Q: A tyrosine on the final helix of a thioredoxin family protein from Bacillota sits in the middle of the site addressed by a 90-residue minibinder. These are the two chains.

Target: MRYFAKDENIKKLIHANRVVIMQFGNNSCAPCAAVMAKLEAWRKKHSEVPMYYIPVEEFPNLSAQHGIFSIPAVCLYIDGKCALKIAGYFSLEEFLKKTERYLSIMQNQ

Starting binder: MDFKEIASSLSQEEIAELYLVFRELRKVYKSNKKEEAKKKAKKLVKKLFSGNSKLEKIALSLLNYFVKNGGEDGFLKVEIAFHSYLIDKN

Structure prediction before any mutation:
């Protein structure tokens, strides 16, 4: 999973891809590492979906602007809009199931 | 038809589903003659919302409204409306 860099523009990444997943977290958050590992395992079947990791300690204003007030958080963006957002402790399985549903609609399946 | 009222009764996840389905329905109408497109669009709604009677009813109601009221670009209007109701970043 690629780390978001200071010289990048999150809006450009969101609009450049039809589908994008972003994880908000930090390096002292053990649950964030577990979520990242599950996302990477899921991406093996969905390699076309770009994923970015946003370290909230480096980007606190950006995280707040996206409505992220607890970590780990995971956002799905579709066509430039946030379609799904989960934060705190939640079912990542349910998030990924809904994501797969959206992908199947886009593939007309 | 009041897209704002419909959207106010829906979660962000449900709005995203309707947006995506109506984007696919617009492709059906672009690629087919009007009568065939109507038939294919109804089939696609029933297929994609199988097991979700709430969203199926909303989608069919919107589809029938635009077929009945003669709007050829009606699916684009639905698509734009639901896209606009997804939460945007400030």

How do they meet?

A: That tyrosine is the target's Y102. The binder's second helix lies against it, with A16 and L20 making contact, while the binder's tail rests on target K81. All structures and outcomes here come from computation, and none is a measured affinity.

Q: Do the binder mutations K47N and I87L give the target a stronger partner than the starting design?

A: No, a weaker one is predicted, so both are dropped. In the binder's third helix, K47 grazes target N108 and Q109, whereas the shorter asparagine makes no lasting contact. Tail residue 87 only brushes target K81 and C82 either way. Such faint contacts hardly explain the decline.

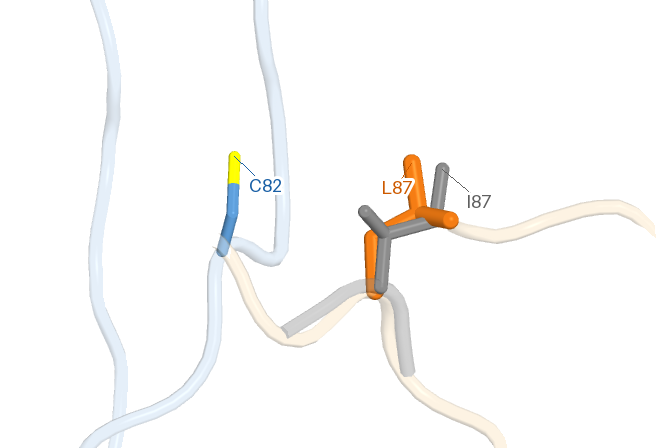
Binder mutation I87L near target C82, with the old side chain gray, the new one orange and the target blue. Only one of the repeated predictions is pictured each time, with dashes for its possible hydrogen bonds; only those that persist from model to model count as bonds in the text.

Q: Would A16V with L48I tighten or loosen the grip?

A: Tighten it greatly, by prediction, making this the best design so far. Valine keeps alanine's contact with target Y102 and also reaches A83. In the third helix, isoleucine retains the backbone hydrogen bond to target R101 and adds packing against I105. Both plausibly fill nonpolar space, though their shares cannot be separated. Binder Q12 also gains a hydrogen bond to the backbone of target C82.

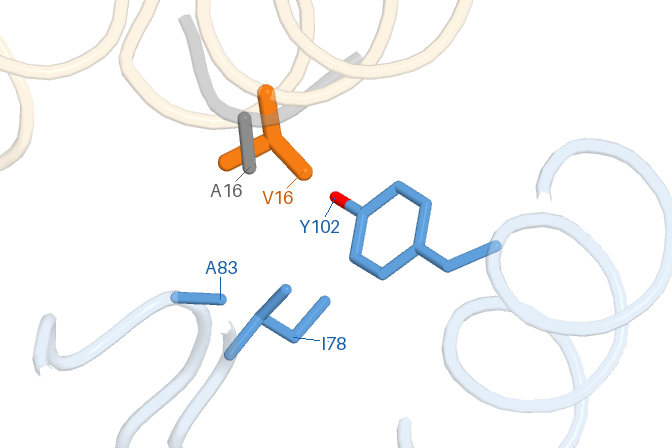
A16V beside target I78, A83 and Y102.

Q: Were the binder to carry F49L and K89F, how would it fare?

A: Likely on par with the best design so far, which stays. Residue 49 merely skims target R101 in both forms. In the tail, K89 has a backbone hydrogen bond to target H66 but lies near the like-charged K85. Phenylalanine instead nestles against target I10, K11, I14, H66 and Y77, without a net predicted benefit.

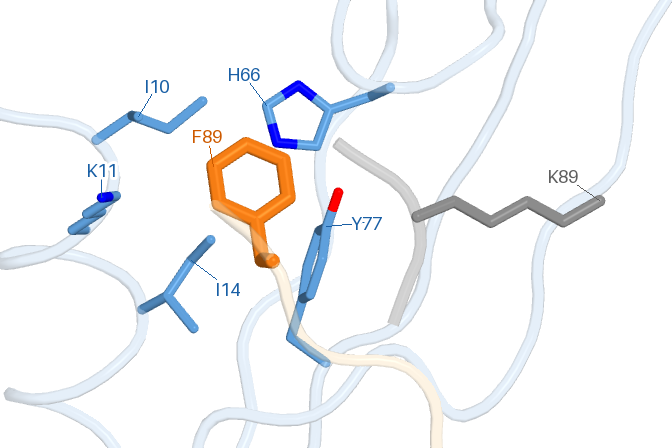
K89F with target I10, K11, I14, H66 and Y77, the old binder overlaid on the new pose.

Q: Do F49H and D88N make a stronger partner?

A: No, a weaker one in the model, and neither is kept. Histidine at 49 is as marginal to target R101 as phenylalanine. D88 rests against target K81, while the uncharged asparagine has no stable contact. That loss may contribute, but the paired change leaves the cause open.

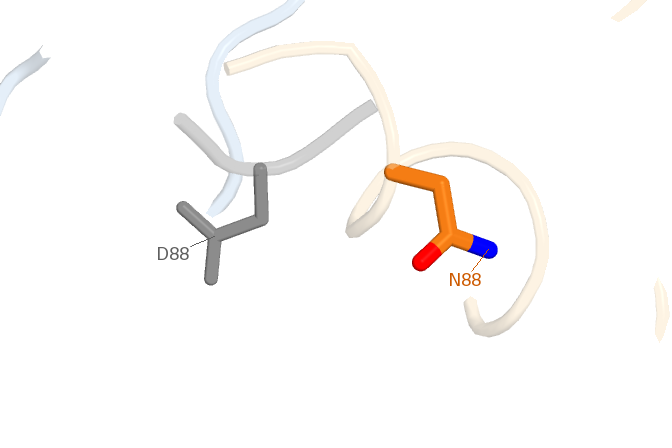
D88N, with the old binder overlaid on the new pose and no target residue close enough to draw.

Q: Would L20Y and S84R tighten or loosen the hold?

A: Loosen it severely, the prediction says, so the pair is discarded. L20 sits among target I78, Y102, I105 and M106, while S84, in the fifth helix, hardly meets target K81. The candidate cannot be placed reliably. A large ring with a hydroxyl may not suit that nonpolar pocket, and arginine near a lysine could also hurt.

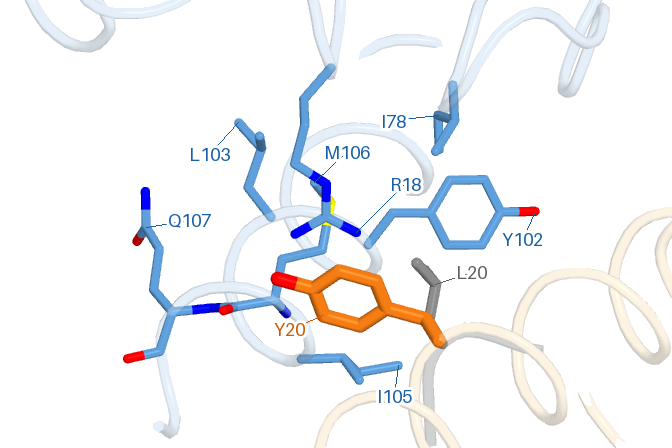
L20Y among target I78, Y102, I105 and M106, the variant overlaid on the earlier pose.

Q: How would a binder with R23Q and L86Y fare?

A: Probably level in predicted binding, so nothing is adopted. Glutamine replaces a positive charge near target R18 with hydrogen bonds to R18 and D79. Where L86 lies against target K81, tyrosine packs along K81, C82 and A83 and hydrogen bonds to their backbone. However, binder H83 loses its bond to the backbone of target D79, which may offset the gains.

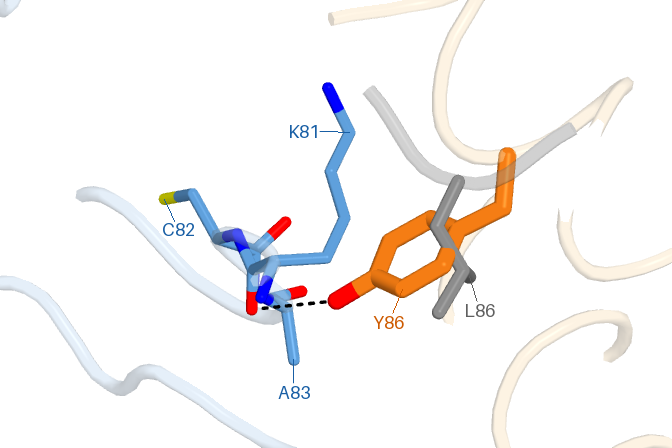
L86Y alongside target K81, C82 and A83.

Q: Does the target get a stronger partner from E13D and L86V?

A: Yes, a stronger one is predicted, and this becomes the best design so far. The shorter aspartate gives up the salt bridge to target K98, still packs against it, and hydrogen bonds to Y102. Valine stays on target K81 and adds a backbone hydrogen bond there. Binder E24 and K47 also gain bonds to target Q109 and N108, respectively. Shorter side chains may let the binder settle better, though neither mutation is tested alone.

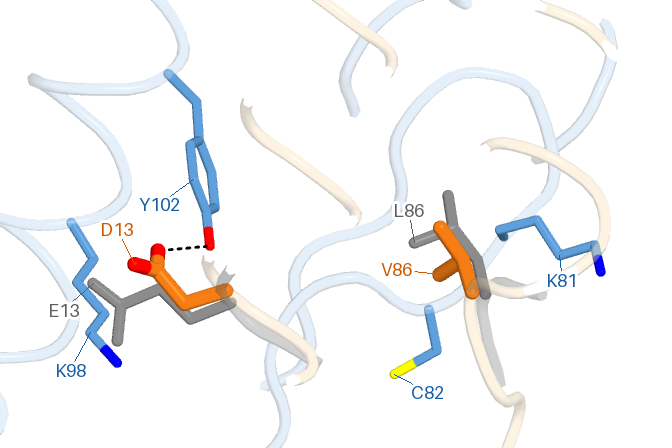
E13D and L86V with target K81, C82, K98 and Y102.

Q: Would E17V and L44T tighten the grip or loosen it?

A: Loosen it, as modelled, and both are left behind. Valine keeps E17's packing on target Y102 and I105 but loses R101, salt bridge included, although binder D13 now pairs with that arginine. In the third helix, threonine drops L44's contact with target N108. Hydrogen bonds from binder E24, K47 and I48 vanish too, suggesting looser seating along the target's final helix.

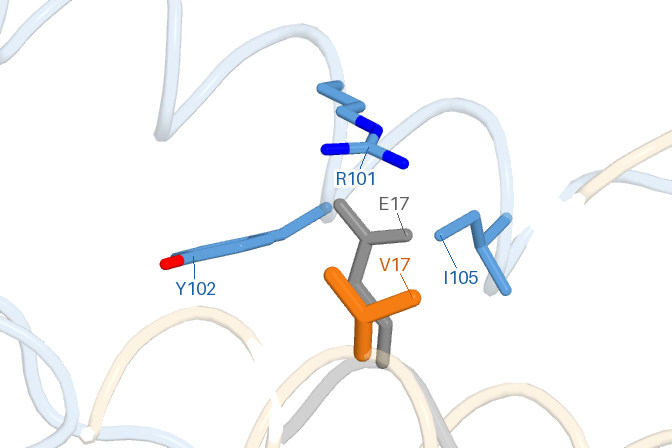
E17V beside target R101, Y102 and I105.

Q: Were it to carry Y19F and F49V, how would the binder do?

A: Much worse, the prediction indicates, so neither stays. Y19 packs against target D79 and hydrogen bonds to it, while F49 is at the fringe of R101. No trustworthy arrangement emerges for this candidate. Phenylalanine lacks the hydroxyl that suits an aspartate, a plausible cause, but shrinking residue 49 could also matter.

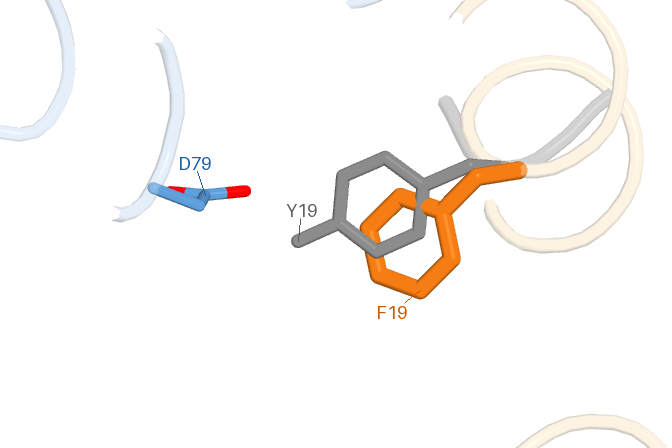
Y19F next to target D79.

Q: Do D13R and E24H yield a stronger partner?

A: No, a far weaker one is computed, and it is set aside. D13 contacts target K98 and Y102. E24 forms a salt bridge with target R18, packs on I105 and M106, and bonds to Q109. The new position of the binder is uncertain. Removing two acids and adding an arginine probably suits this positively charged surface poorly.

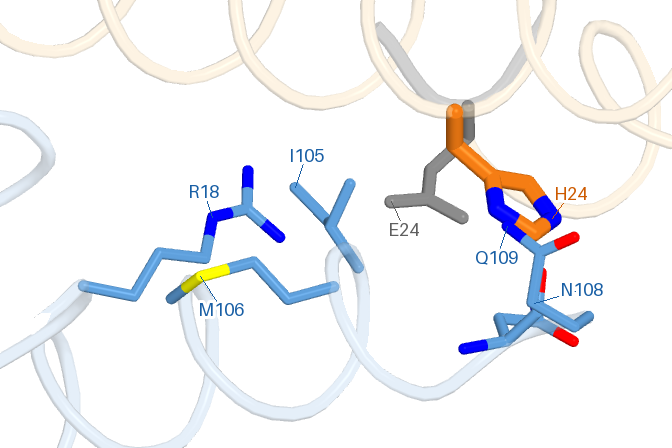
E24H near target R18, I105, M106 and Q109, the variant overlaid on the earlier pose.

Q: Would V16Y with E17K tighten or loosen things?

A: Predicted binding loosens sharply, so neither carries forward. V16 fits against target A83 and Y102, and E17 pairs with R101. With no dependable model of the new complex, the reasons are inferred: tyrosine may crowd the space valine fills, and lysine would face a like charge.

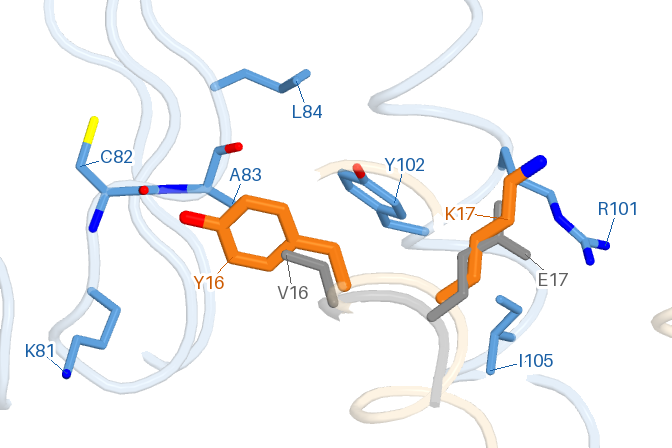
V16Y and E17K near target A83, R101, Y102 and I105, the variant overlaid on the earlier pose.

Q: How would the binder fare with V21Q and N90A?

A: Worse by prediction, leaving the best design so far unchanged. Residue 21 only grazes target I105 in either form. The terminal residue shifts from brushing target Q65, H66 and G67 to brushing C82. These light contacts explain little, but binder K47 and H83 lose their hydrogen bonds to target N108 and D79, hinting at an indirect effect.

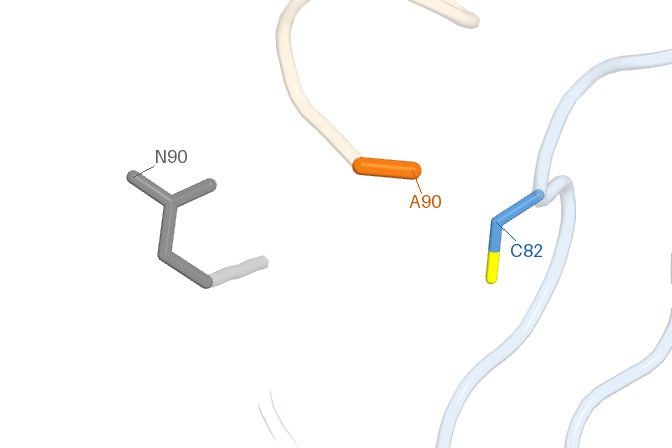
N90A near target C82, the old binder overlaid on the new pose.

Q: Do E17M and E24I give the target a stronger partner?

A: No, an equivalent one is expected, and it is not adopted. Methionine preserves the packing on target R101, Y102 and I105 without the salt bridge. Isoleucine touches target I105 and N108, giving up R18, M106 and Q109. Nonpolar packing apparently can compensate, so neither glutamate's charge looks indispensable.

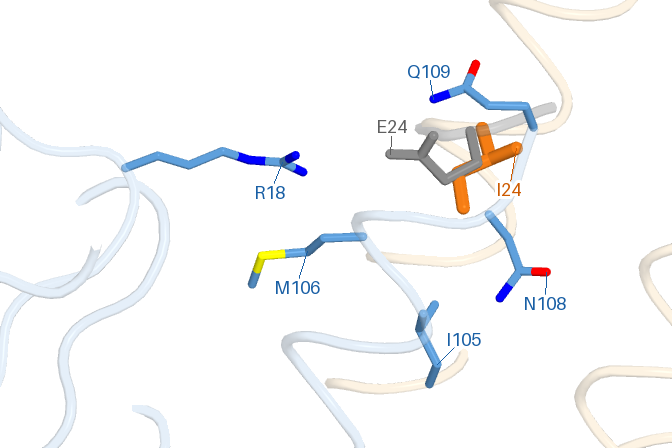
E24I among target R18, I105, M106, N108 and Q109.

Q: Would K27M and D88H tighten or loosen the grip?

A: Likely neither, according to the model, so both are passed over. Methionine removes a positive charge near target R18 but finds no steady partner. Histidine loses D88's hydrogen bond to the backbone of target C82, and bonds from binder E24 and V86 also go. Either these contacts matter little or reduced repulsion balances their loss.

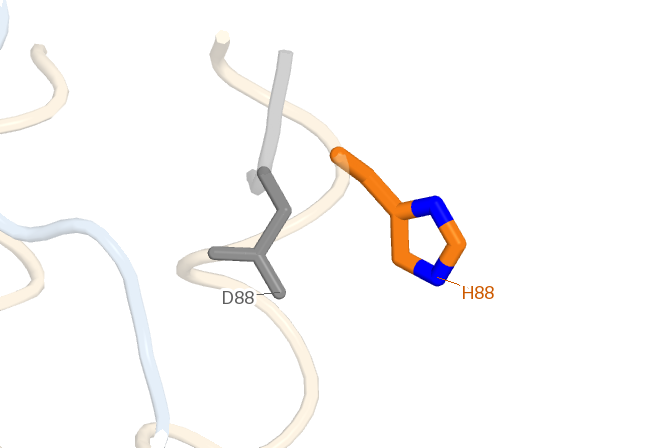
D88H, with the old binder overlaid on the new pose and no target residue near enough to show.

Q: Were the binder to have L20F and K89R, how would it compare?

A: Far worse in predicted binding, and both are rejected. L20 occupies the pocket of target I78, Y102, I105 and M106, while K89 now bonds through its backbone to target K85. The candidate has no convincing placement. Since K89R keeps the charge and L20F echoes L20Y, an oversized ring is the likelier problem.

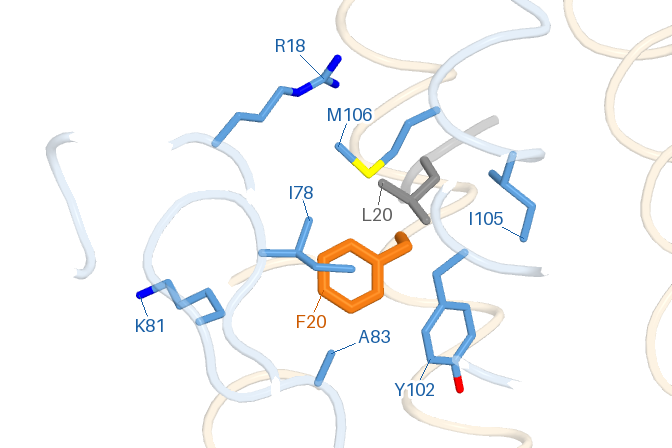
L20F among target I78, Y102, I105 and M106.

Q: Do E17F and E24D produce a stronger partner?

A: No, a much weaker one is predicted, so neither is retained. The glutamates pair with target R101 and R18, respectively, and both lie against I105. The new interface cannot be modelled confidently. Given that methionine and isoleucine are tolerated together here, shape may be at fault: a rigid ring at 17, or a short acid at 24.

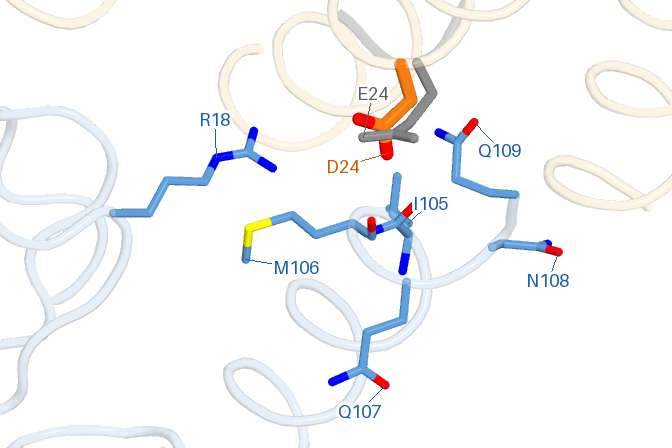
E24D near target R18, I105, M106 and Q109, the variant overlaid on the earlier pose.

Q: Would Y19F and D88L tighten or loosen the hold?

A: Loosen it greatly, as computed, and the pair is dropped. Phenylalanine loses both the bond and the packing with target D79. Leucine loses the bond to target C82, as does binder Q12. Both candidates containing Y19F do very poorly, whereas the one with D88H holds level, which points toward the tyrosine's hydroxyl without proving it.

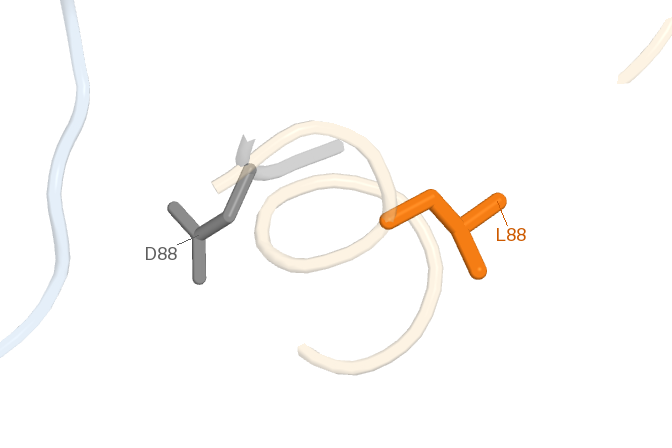
D88L, with the old binder overlaid on the new pose and no target residue within drawing range.

Q: How would a binder carrying V16K and L20N fare?

A: Far worse by prediction, so neither is kept. Valine and leucine cover the nonpolar patch around target Y102, including A83, I78, I105 and M106. No reliable complex is found for their replacements. Burying a charge and an amide there would probably cost their bonds to water with little in return.

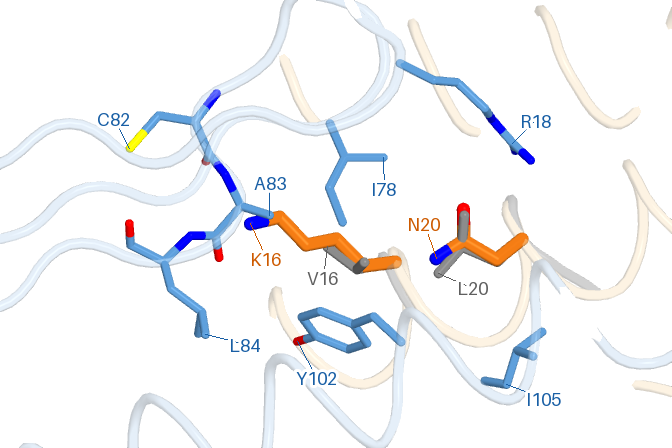
V16K and L20N near target I78, A83, Y102 and I105, the variant overlaid on the earlier pose.

Q: Which design is best overall?

A: The one carrying A16V, L48I, E13D and L86V. It has a confidently modelled interface and far better predicted binding than the start.

Final binder: MDFKEIASSLSQDEIVELYLVFRELRKVYKSNKKEEAKKKAKKLVKKIFSGNSKLEKIALSLLNYFVKNGGEDGFLKVEIAFHSYVIDKN

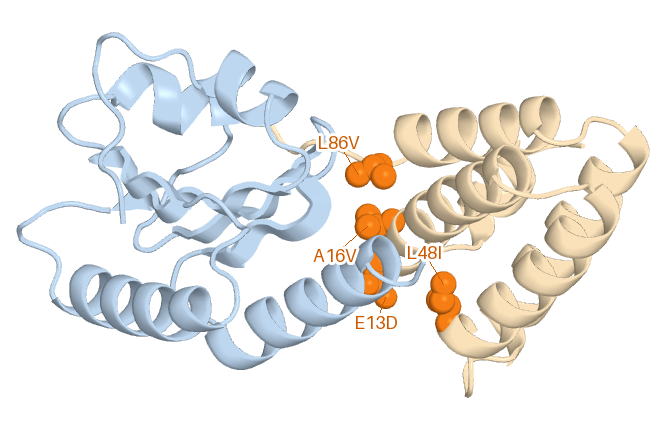
The whole final complex, with the target pale blue, the binder pale orange and the changed side chains as orange spheres.

Q: What does this target want from a binder?

A: The predictions favor moderately sized aliphatic side chains at the center: binder V16 against target A83 and Y102, L20 among I78, Y102, I105 and M106, and I48 on I105. Around them, they favor binder Y19 bonding to target D79, D13 bonding to Y102, and V86 on K81. Binder positions 17 and 24 suit glutamates facing target R101 and R18, though methionine and isoleucine together do about as well.

They disfavor aromatic or polar replacements at binder 16 and 20, loss of the hydroxyl at 19, and positive charges at 13 or 17. Extra tail contacts do not reliably help. Because every candidate pairs mutations, each single-position preference remains an inference.